# Reading a nanobody interface on a PadR-like regulator

The surface this nanobody covers has two parts: an extended stretch near the target's N-terminus and one helical face. The target is a bacterial PadR-like transcriptional regulator. All structures and outcomes here are computed predictions, untested by experiment.

Target: MAHSIADPPTQPLTESTFCILAALSEPRHGYAVMQWVAEATAGRVKLGPGTLYGALTGLQDKGLIVPAGEREEGAERRKVYALTERGRSALTAEVARLDGLHALGLRALETLGGGR

Starting nanobody: QVQLQESGGGLVQPGGSLRLSCAASGDNFRIVAGGWYRQAPGHQRELVAVKIGERIIIYTESVKGRFTISRDNARKMVYLQMNSLKPEDTAVYYCNALVKDLDAPEYVVYSYWGQGTQVTVSS

Folding the sequences together gives this model.
């Protein structure tokens, strides 16, 4: 009873946010997130450094990610991020939403019959 | 307002079986993902199994082939069948449900947790 407490609700994610959360399924620093997203989407989703760090700050403010230490890259120390439980829930909810839309779209296309 | 109630935990010998149940109650909602997490003393809570939407099922590696997650959408139930239990499965098991409130905007999803049920596998 006492543990059936709702976190703040989640809404559909933008594609950029979805990709960032997916990249943080393993702890990564921001540059690695940028590289991961570009590779995973074959360049379709491109995150510039300013856009990326703004998005990371916003996600941290919403409690979807947290700092998870630092990693030394040569002479640089880079902040590493990881998903929180709320971040994992947001990603999971979006996957469920997309799976439902995919199924709906397939049924609609079957109804149309594909006369081409 | 959804409430989750787990049941089915207990003490079992190695090689035994248990079935955990999680009943979700509340007004006008749909479960869009349901799952089970566990936490052993001195460890972080870890995913055991989750069913996302109608077709996607993910298990942690150590339970594959032994545990089966299922969901009854009409009854708002999430189940975990645990077979071939081992001492390392000993933990508190928590139900988690991601819920769409059907009276709220279509795209709003809430996360709820149960209180946990103890599973003890004694050697």
């Amino acid at each position: 009873m006492a543990h059936s407490i709702a976190d703040p609700p989640t809404q559909p994610l933008t594609e950029s946010t979805f990709c960032i959360l997916a990249a943080l399924s393993e702890p990564r620093h921001g540059y690695a997130v940028m590289q991961w997203v570009a590779e995973a989407t074959a360049g379709r989703v491109k995150l510039g450094p300013g856009t990326l760090y703004g998005a990371l700050t916003g996600l941290q403010d919403k409690g979807l990610i947290v700092p998870a230490g630092e990693r030394e890259e040569g002479a640089e120390r880079r902040k590493v991020y990881a998903l929180t439980e709320r971040g994992r829930s947001a990603l999971t909810a979006e996957v469920a939403r997309l799976d439902g839309l995919h199924a709906l779209g397939l049924r609609a296309l079957e109804t149309l019959g594909g006369g081409r | 307002q959804v409430q989750l109630q787990e049941s089915g935990g207990g003490l079992v010998q190695p090689g035994g079986s248990l079935r955990l149940s999680c009943a979700a109650s509340g007004d006008n909602f749909r479960i869009v993902a349901g799952g089970w997490y566990r936490q052993a003393p001195g460890h972080q809570r870890e995913l055991v199994a989750v069913k996302i939407g109608e077709r996607i099922i993910i298990y942690t590696e150590s339970v594959k082939g032994r545990f089966t997650i299922s969901r009854d959408n009409a009854r708002k139930m999430v189940y975990l069948q645990m077979n071939s239990l081992k001492p390392e499965d000993t933990a508190v098991y928590y139900c988690n449900a991601l819920v769409k409130d059907l009276d709220a905007p279509e795209y709003v999803v809430y996360s709820y947790w149960g209180q946990g049920t103890q599973v003890t596998v004694s050697s």

Numbering is sequential along each chain and follows no antibody scheme. Residues belong to the nanobody unless marked as the target's. Each mutant is built on, and compared with, the baseline: the best design so far.

## p.Ile56Thr + p.Ser111Tyr

Ile56, in CDR2, rests against target Asp99, while Ser111, in CDR3, hydrogen-bonds backbone to backbone with target Asp7. Do these mutations favour complex formation?

Result: They strongly disfavour it in the prediction, and no reliable pose emerges. Tyrosine may be too bulky here, but either mutation could be responsible.

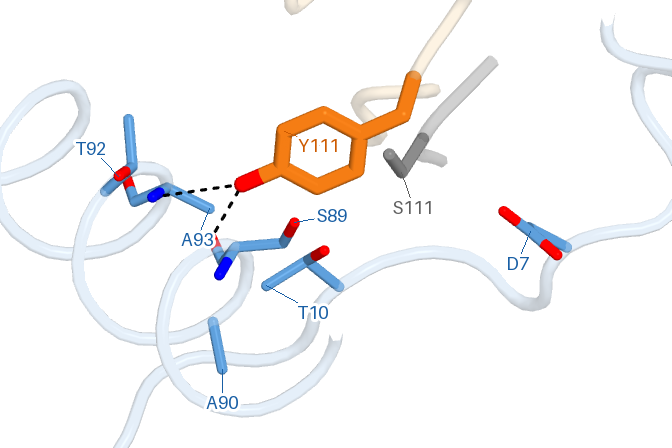
p.Ser111Tyr near target Asp7 and Ser89, with the old side chain gray, the new one orange and target residues blue. These views use one predicted model apiece and draw its polar contacts as dashes; some don't hold up in repeat predictions, and the text doesn't count them.

## p.Tyr112Gln

CDR3's Tyr112 lies against target Ser4 and Ala6. Is a glutamine variant worth pursuing?

Result: No, predicted binding is far worse, with no dependable placement. Flexible, polar glutamine probably cannot replace the ring's broad packing surface.

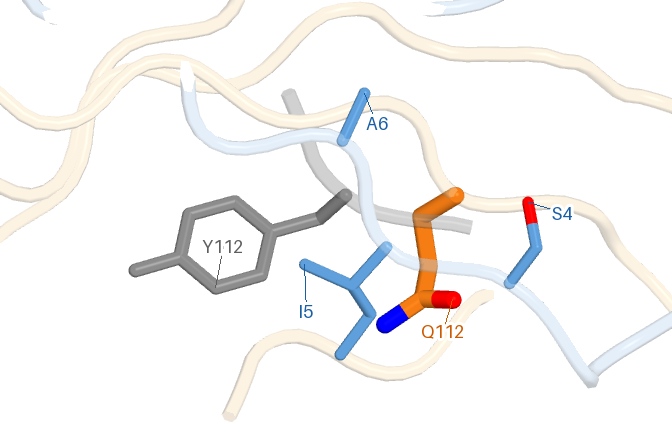
p.Tyr112Gln with target Ser4, Ile5 and Ala6.

## p.Tyr110Arg

Tyr110, in CDR3, packs against target Pro9. Does arginine improve on the baseline?

Result: No, it is predicted to be on par, and the baseline stays. Arginine still meets the proline, perhaps through its hydrocarbon stem, and Glu54 gains a backbone hydrogen bond to target Asp99.

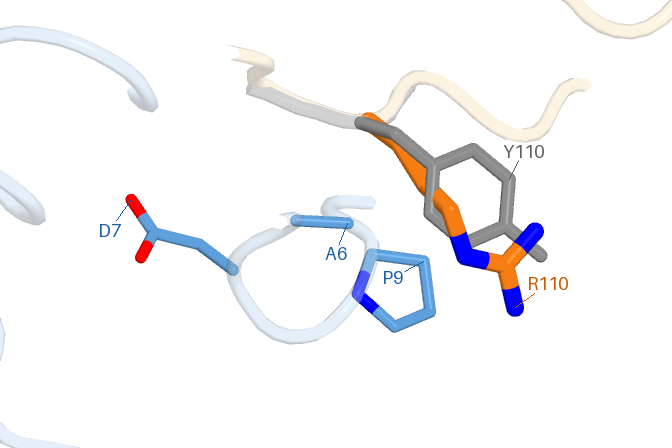
p.Tyr110Arg with target Asp7 and Pro9.

## p.Tyr107Met + p.Tyr110Lys

CDR3's Tyr107 touches target Pro12 and Arg97, and Tyr110 touches target Pro9. How would replacing both rings change engagement?

Result: Modelled engagement weakens. Neither replacement keeps a steady contact, the pose shifts, and Val32's packing and the backbone bonds to target Asp7 and Thr10 disappear. The rings may together help hold CDR3 in register.

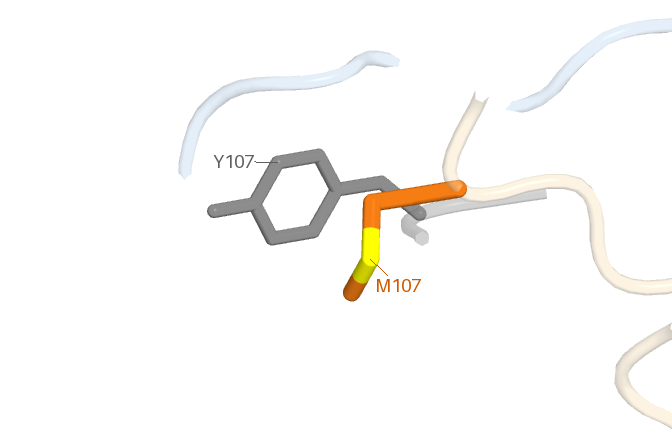
p.Tyr107Met, with the old binder laid onto the new pose and no target residue close enough to draw.

## p.Tyr107Trp

Tyr107 again starts against target Pro12 and Arg97. Does tryptophan favour or disfavour the complex?

Result: The complex is predicted to be favoured, making this the new baseline. Trp107 keeps both partners and adds target Ala96. Its larger ring plausibly bridges the N-terminal stretch and the helix more fully.

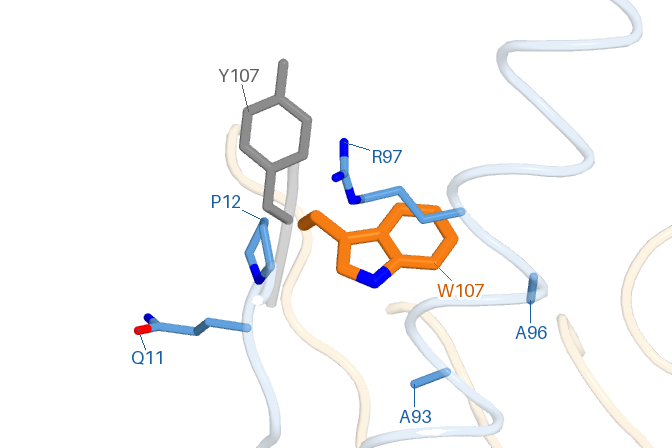
p.Tyr107Trp with target Pro12, Ala96 and Arg97.

## p.Val109Thr + p.Ser111Asn

In CDR3, Val109 pairs its backbone with target Thr10 and packs against target Ala93; Ser111 now only grazes target Ser89. Is this mutant worth pursuing?

Result: No, its computed binding is worse. Yet Thr109 keeps valine's contacts and adds a hydrogen bond to target Thr10, while Asn111 bonds to target Asp7 and Ser89. The new bonds may not repay the cost of stripping water from polar groups.

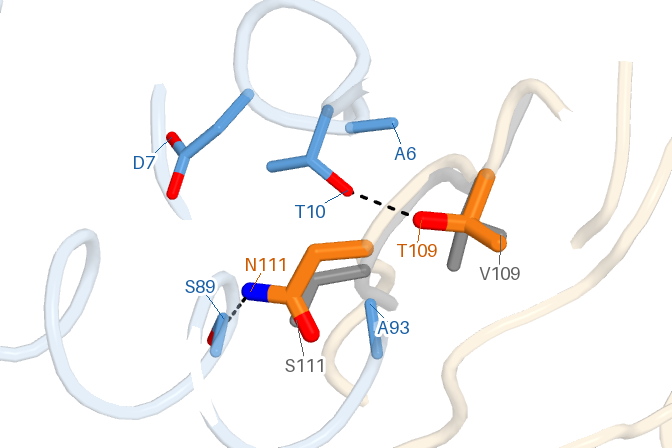
p.Val109Thr + p.Ser111Asn with target Asp7, Thr10, Ser89 and Ala93.

## p.Pro105Glu + p.Glu106Gly

Neither Pro105 nor Glu106, both in CDR3, steadily touches the target. Is this pair an improvement?

Result: Yes, a predicted improvement, and it becomes the baseline. The new residues make no steady contact either, so contacts offer no explanation. Added flexibility might help neighbouring Trp107 settle.

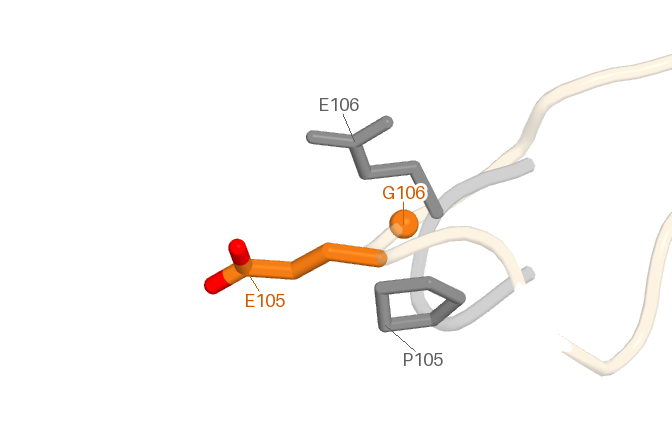
p.Pro105Glu + p.Glu106Gly, with no target residue near enough to draw.

## p.Ile56Leu + p.Tyr112Thr

Ile56 meets target Asp99, and Tyr112 covers target Ser4 and Ala6. What happens to engagement?

Result: It weakens in the model. Leu56 only brushes target Val95, Thr112 has no lasting contact, and framework Tyr37 stops packing against target Arg88. Lost packing at either mutated site could explain the decline.

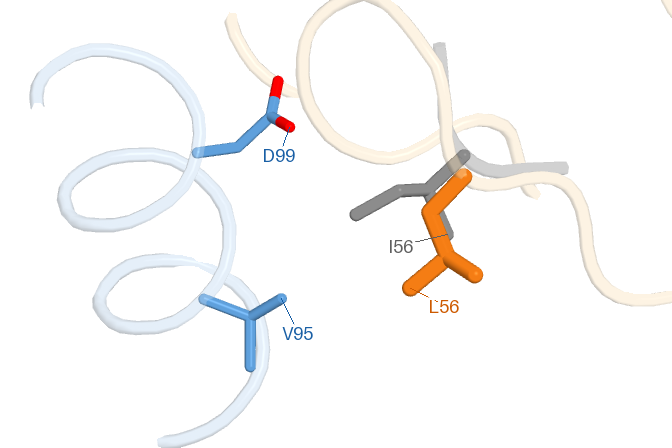
p.Ile56Leu with target Val95 and Asp99.

## p.Gly53Ala

Gly53, in CDR2, makes glancing contact with target Ala96 and Asp99. Is complex formation favoured or disfavoured by alanine?

Result: Neither; predicted formation is essentially unaffected, so glycine stays. Ala53 packs against target Asp99, but a methyl group beside an acidic residue apparently adds little.

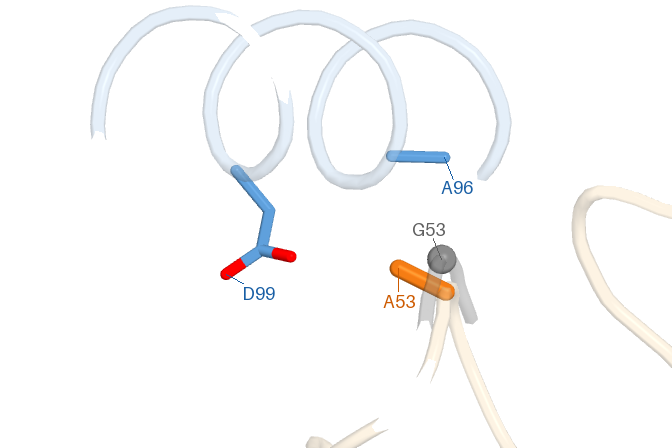
p.Gly53Ala with target Ala96 and Asp99.

## p.Leu98Arg

CDR3's Leu98 sits against target Ser89, Thr92 and Ala93. Is arginine worth pursuing here?

Result: No, it is expected to bind far worse. Arg98 hydrogen-bonds to target Ser89 but loses target Ala93, and Arg45's salt bridge to target Glu85 disappears. A long, charged side chain probably fits poorly on this uncharged patch.

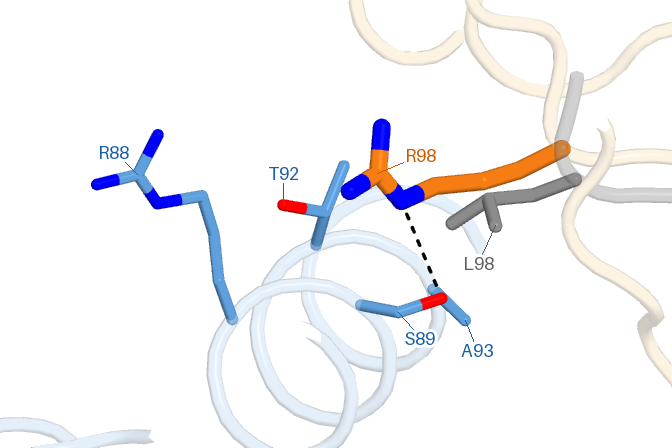
p.Leu98Arg with target Ser89, Thr92 and Ala93.

## p.Ile52Leu + p.Tyr110Lys

CDR2's Ile52 contacts target Thr92, Val95 and Ala96, while Tyr110 contacts target Pro9. Does this mutant beat the baseline?

Result: No, the prediction is a large step backward. Lys110 retains the proline contact, but Leu52 loses target Ala96. Isoleucine's branching may suit the helix better, though lysine could share the blame.

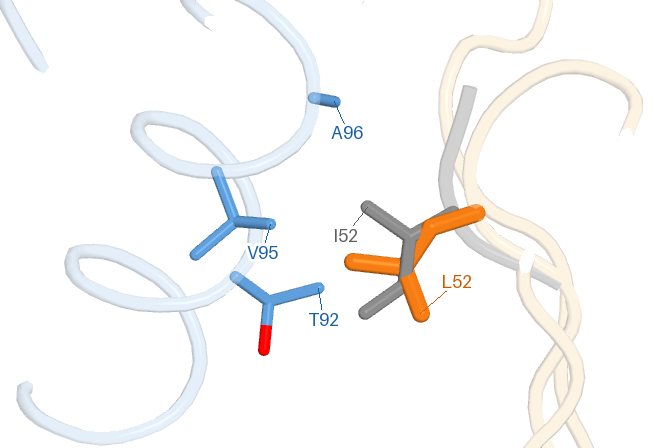
p.Ile52Leu with target Thr92, Val95 and Ala96.

## p.Tyr110Met + p.Ser111His

Tyr110 lies on target Pro9, and Ser111 skims target Ile5, Ala6, Asp7 and Ser89. How would these mutations alter engagement?

Result: Computed engagement weakens sharply. Met110 leaves the proline, and although His111 hydrogen-bonds to target Ser89, Tyr37, Leu98 and Val109 all lose helix contacts. Histidine may wedge the surfaces apart, but its effect is not isolated.

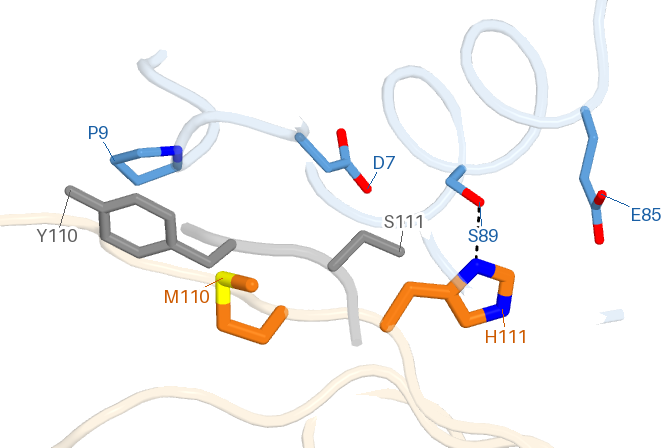
p.Tyr110Met + p.Ser111His with target Asp7, Pro9 and Ser89.

## p.Tyr110Arg

This mutation returns on the updated baseline, where Tyr110 still meets target Pro9. Is the complex favoured or disfavoured?

Result: Disfavoured, the model says. Arg110 now forms a salt bridge with target Asp7, and the pose shifts. Despite some new contacts, Trp107 leaves target Pro12 and Val109 loses its backbone pairing with target Thr10. The same mutation was neutral earlier, so its effect seems to depend on the surrounding loop.

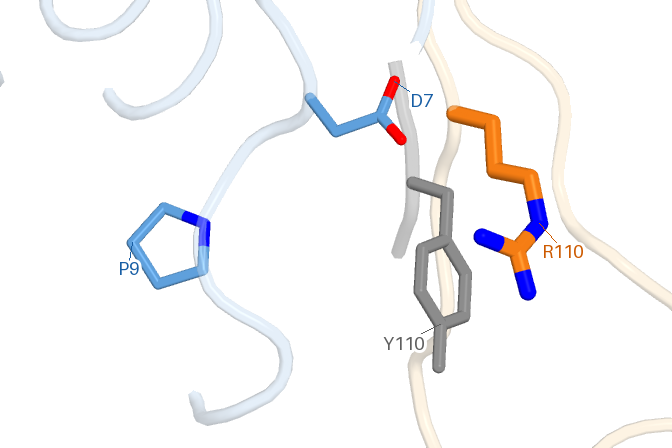
p.Tyr110Arg with target Asp7 and Pro9.

## p.Ile56His + p.Val109Leu

Ile56 leans on target Asp99; Val109 bonds to target Thr10 and touches target Ala93. Is this variant worth pursuing?

Result: No, modelled binding is much worse. His56 scarcely reaches the aspartate. Leu109 keeps the backbone pairing but trades target Ala93 for Arg97, while Tyr37, Leu98 and Trp107 each lose a contact. Leucine may overfill valine's space, though histidine could also contribute.

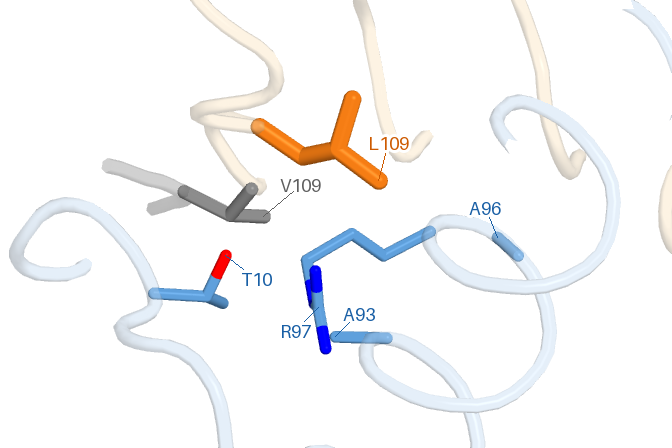
p.Val109Leu with target Thr10, Ala93 and Arg97.

## p.Arg55His + p.Lys100Glu

CDR2's Arg55 forms a salt bridge with target Asp99 and a hydrogen bond with target His102; CDR3's Lys100 has no steady partner. Is this mutant an improvement?

Result: Yes, it is predicted to improve binding and becomes the baseline. His55 both hydrogen-bonds to and packs against target Asp99, Glu100 makes no steady contact, and Arg45's salt bridge to target Glu85 is lost. A snugger fit or lower positive charge might help; the two mutations cannot be separated.

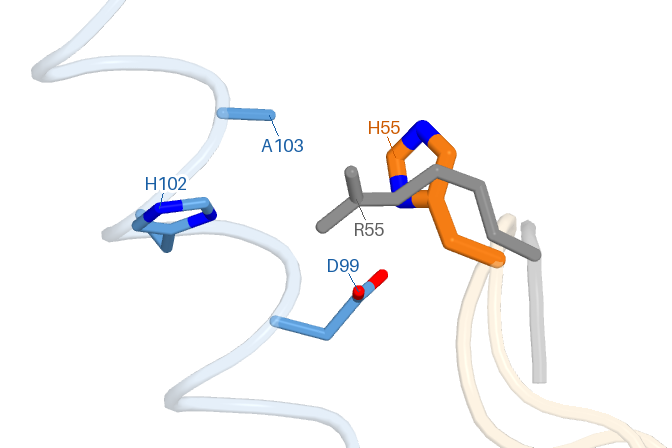
p.Arg55His with target Asp99 and His102.

## p.Leu98Phe + p.Ser111Thr

Leu98 spans target Ser89, Thr92 and Ala93, while Ser111 lightly touches target Ala6, Asp7 and Ser89. How would these larger residues change engagement?

Result: They weaken predicted engagement. Phe98 loses target Ala93, Thr111 makes only faint contact, and Tyr112 slips off target Ala6. As with arginine, position 98 may lack leucine's fit, though threonine could matter too.

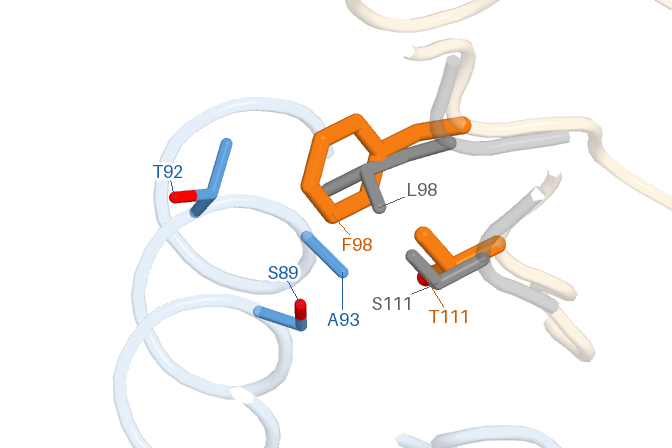
p.Leu98Phe + p.Ser111Thr with target Ser89, Thr92 and Ala93.

## p.Val32Asp + p.Ala33Arg

In CDR1, Val32 packs against target Ala96, and Ala33 just reaches target Thr92. Do these charges favour the complex?

Result: They heavily disfavour it in the model, leaving no trustworthy pose. Burying either charge against this uncharged part of the helix is probably costly.

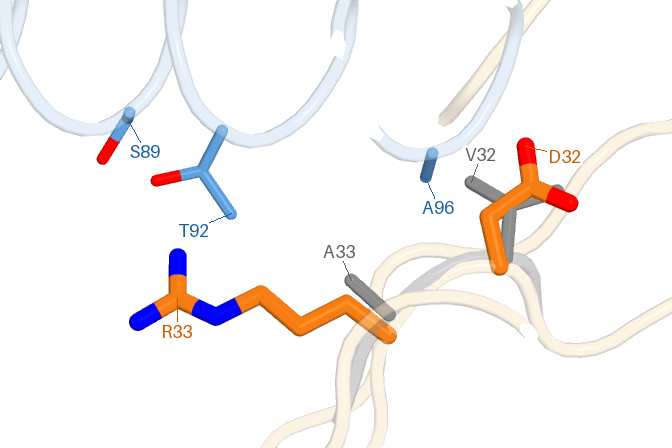
p.Val32Asp + p.Ala33Arg with target Thr92 and Ala96.

## p.His55Tyr + p.Tyr112Phe

His55 bonds to and packs against target Asp99, and Tyr112 touches target Ala6. Is this variant worth pursuing?

Result: No, predicted binding is worse, although Arg45 regains its salt bridge. Tyr55 only grazes the aspartate, and Phe112 has no steady contact. Either loss could be the cause, so aromatic character alone seems insufficient.

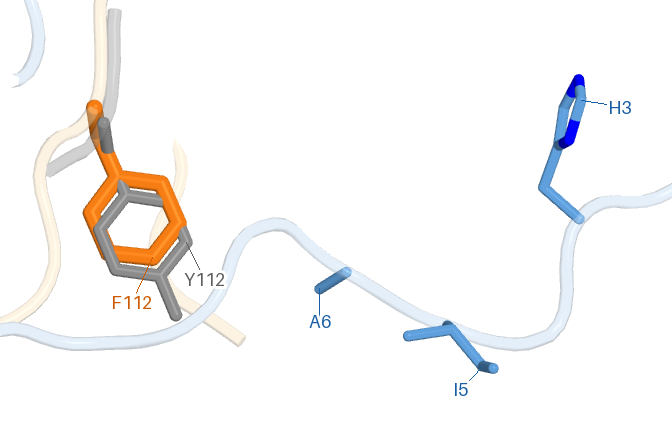
p.Tyr112Phe with target His3, Ile5 and Ala6.

## What the target wants

The best design carries p.Arg55His + p.Lys100Glu + p.Pro105Glu + p.Glu106Gly + p.Tyr107Trp. It has a confidently modelled interface and is predicted to bind far better than the starting nanobody.

Final nanobody: QVQLQESGGGLVQPGGSLRLSCAASGDNFRIVAGGWYRQAPGHQRELVAVKIGEHIIIYTESVKGRFTISRDNARKMVYLQMNSLKPEDTAVYYCNALVEDLDAEGWVVYSYWGQGTQVTVSS

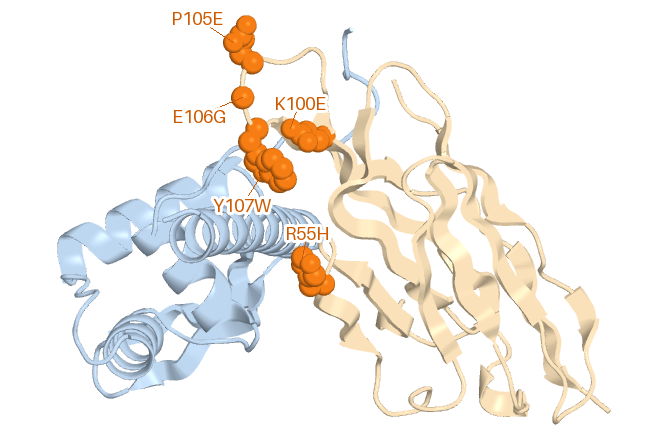
The final complex, target pale blue and nanobody pale orange, with side chains that differ from the start as orange spheres.

Along the helix, the predictions favour well-fitted aliphatic side chains: Val32 on target Ala96, Ile52 on target Thr92, Val95 and Ala96, and Leu98 on target Ser89, Thr92 and Ala93. Ile56 and hydrogen-bonding His55 meet target Asp99, while Tyr37 holds target Arg88.

Along the N-terminal stretch, they favour a large ring at 107, where tryptophan links target Gln11 and Pro12 to the helix; this is the one gain traced to a single mutation. Val108 and Tyr110 cover target Pro9, compact Val109 pairs its backbone with target Thr10, and Tyr112 rests on target Ala6. Small Ser111 appears preferable, though it was only ever changed alongside another residue.

The predictions argue against putting charges on the helix's uncharged patch, replacing the CDR3 rings with flexible chains, or trading close packing for an extra hydrogen bond or salt bridge.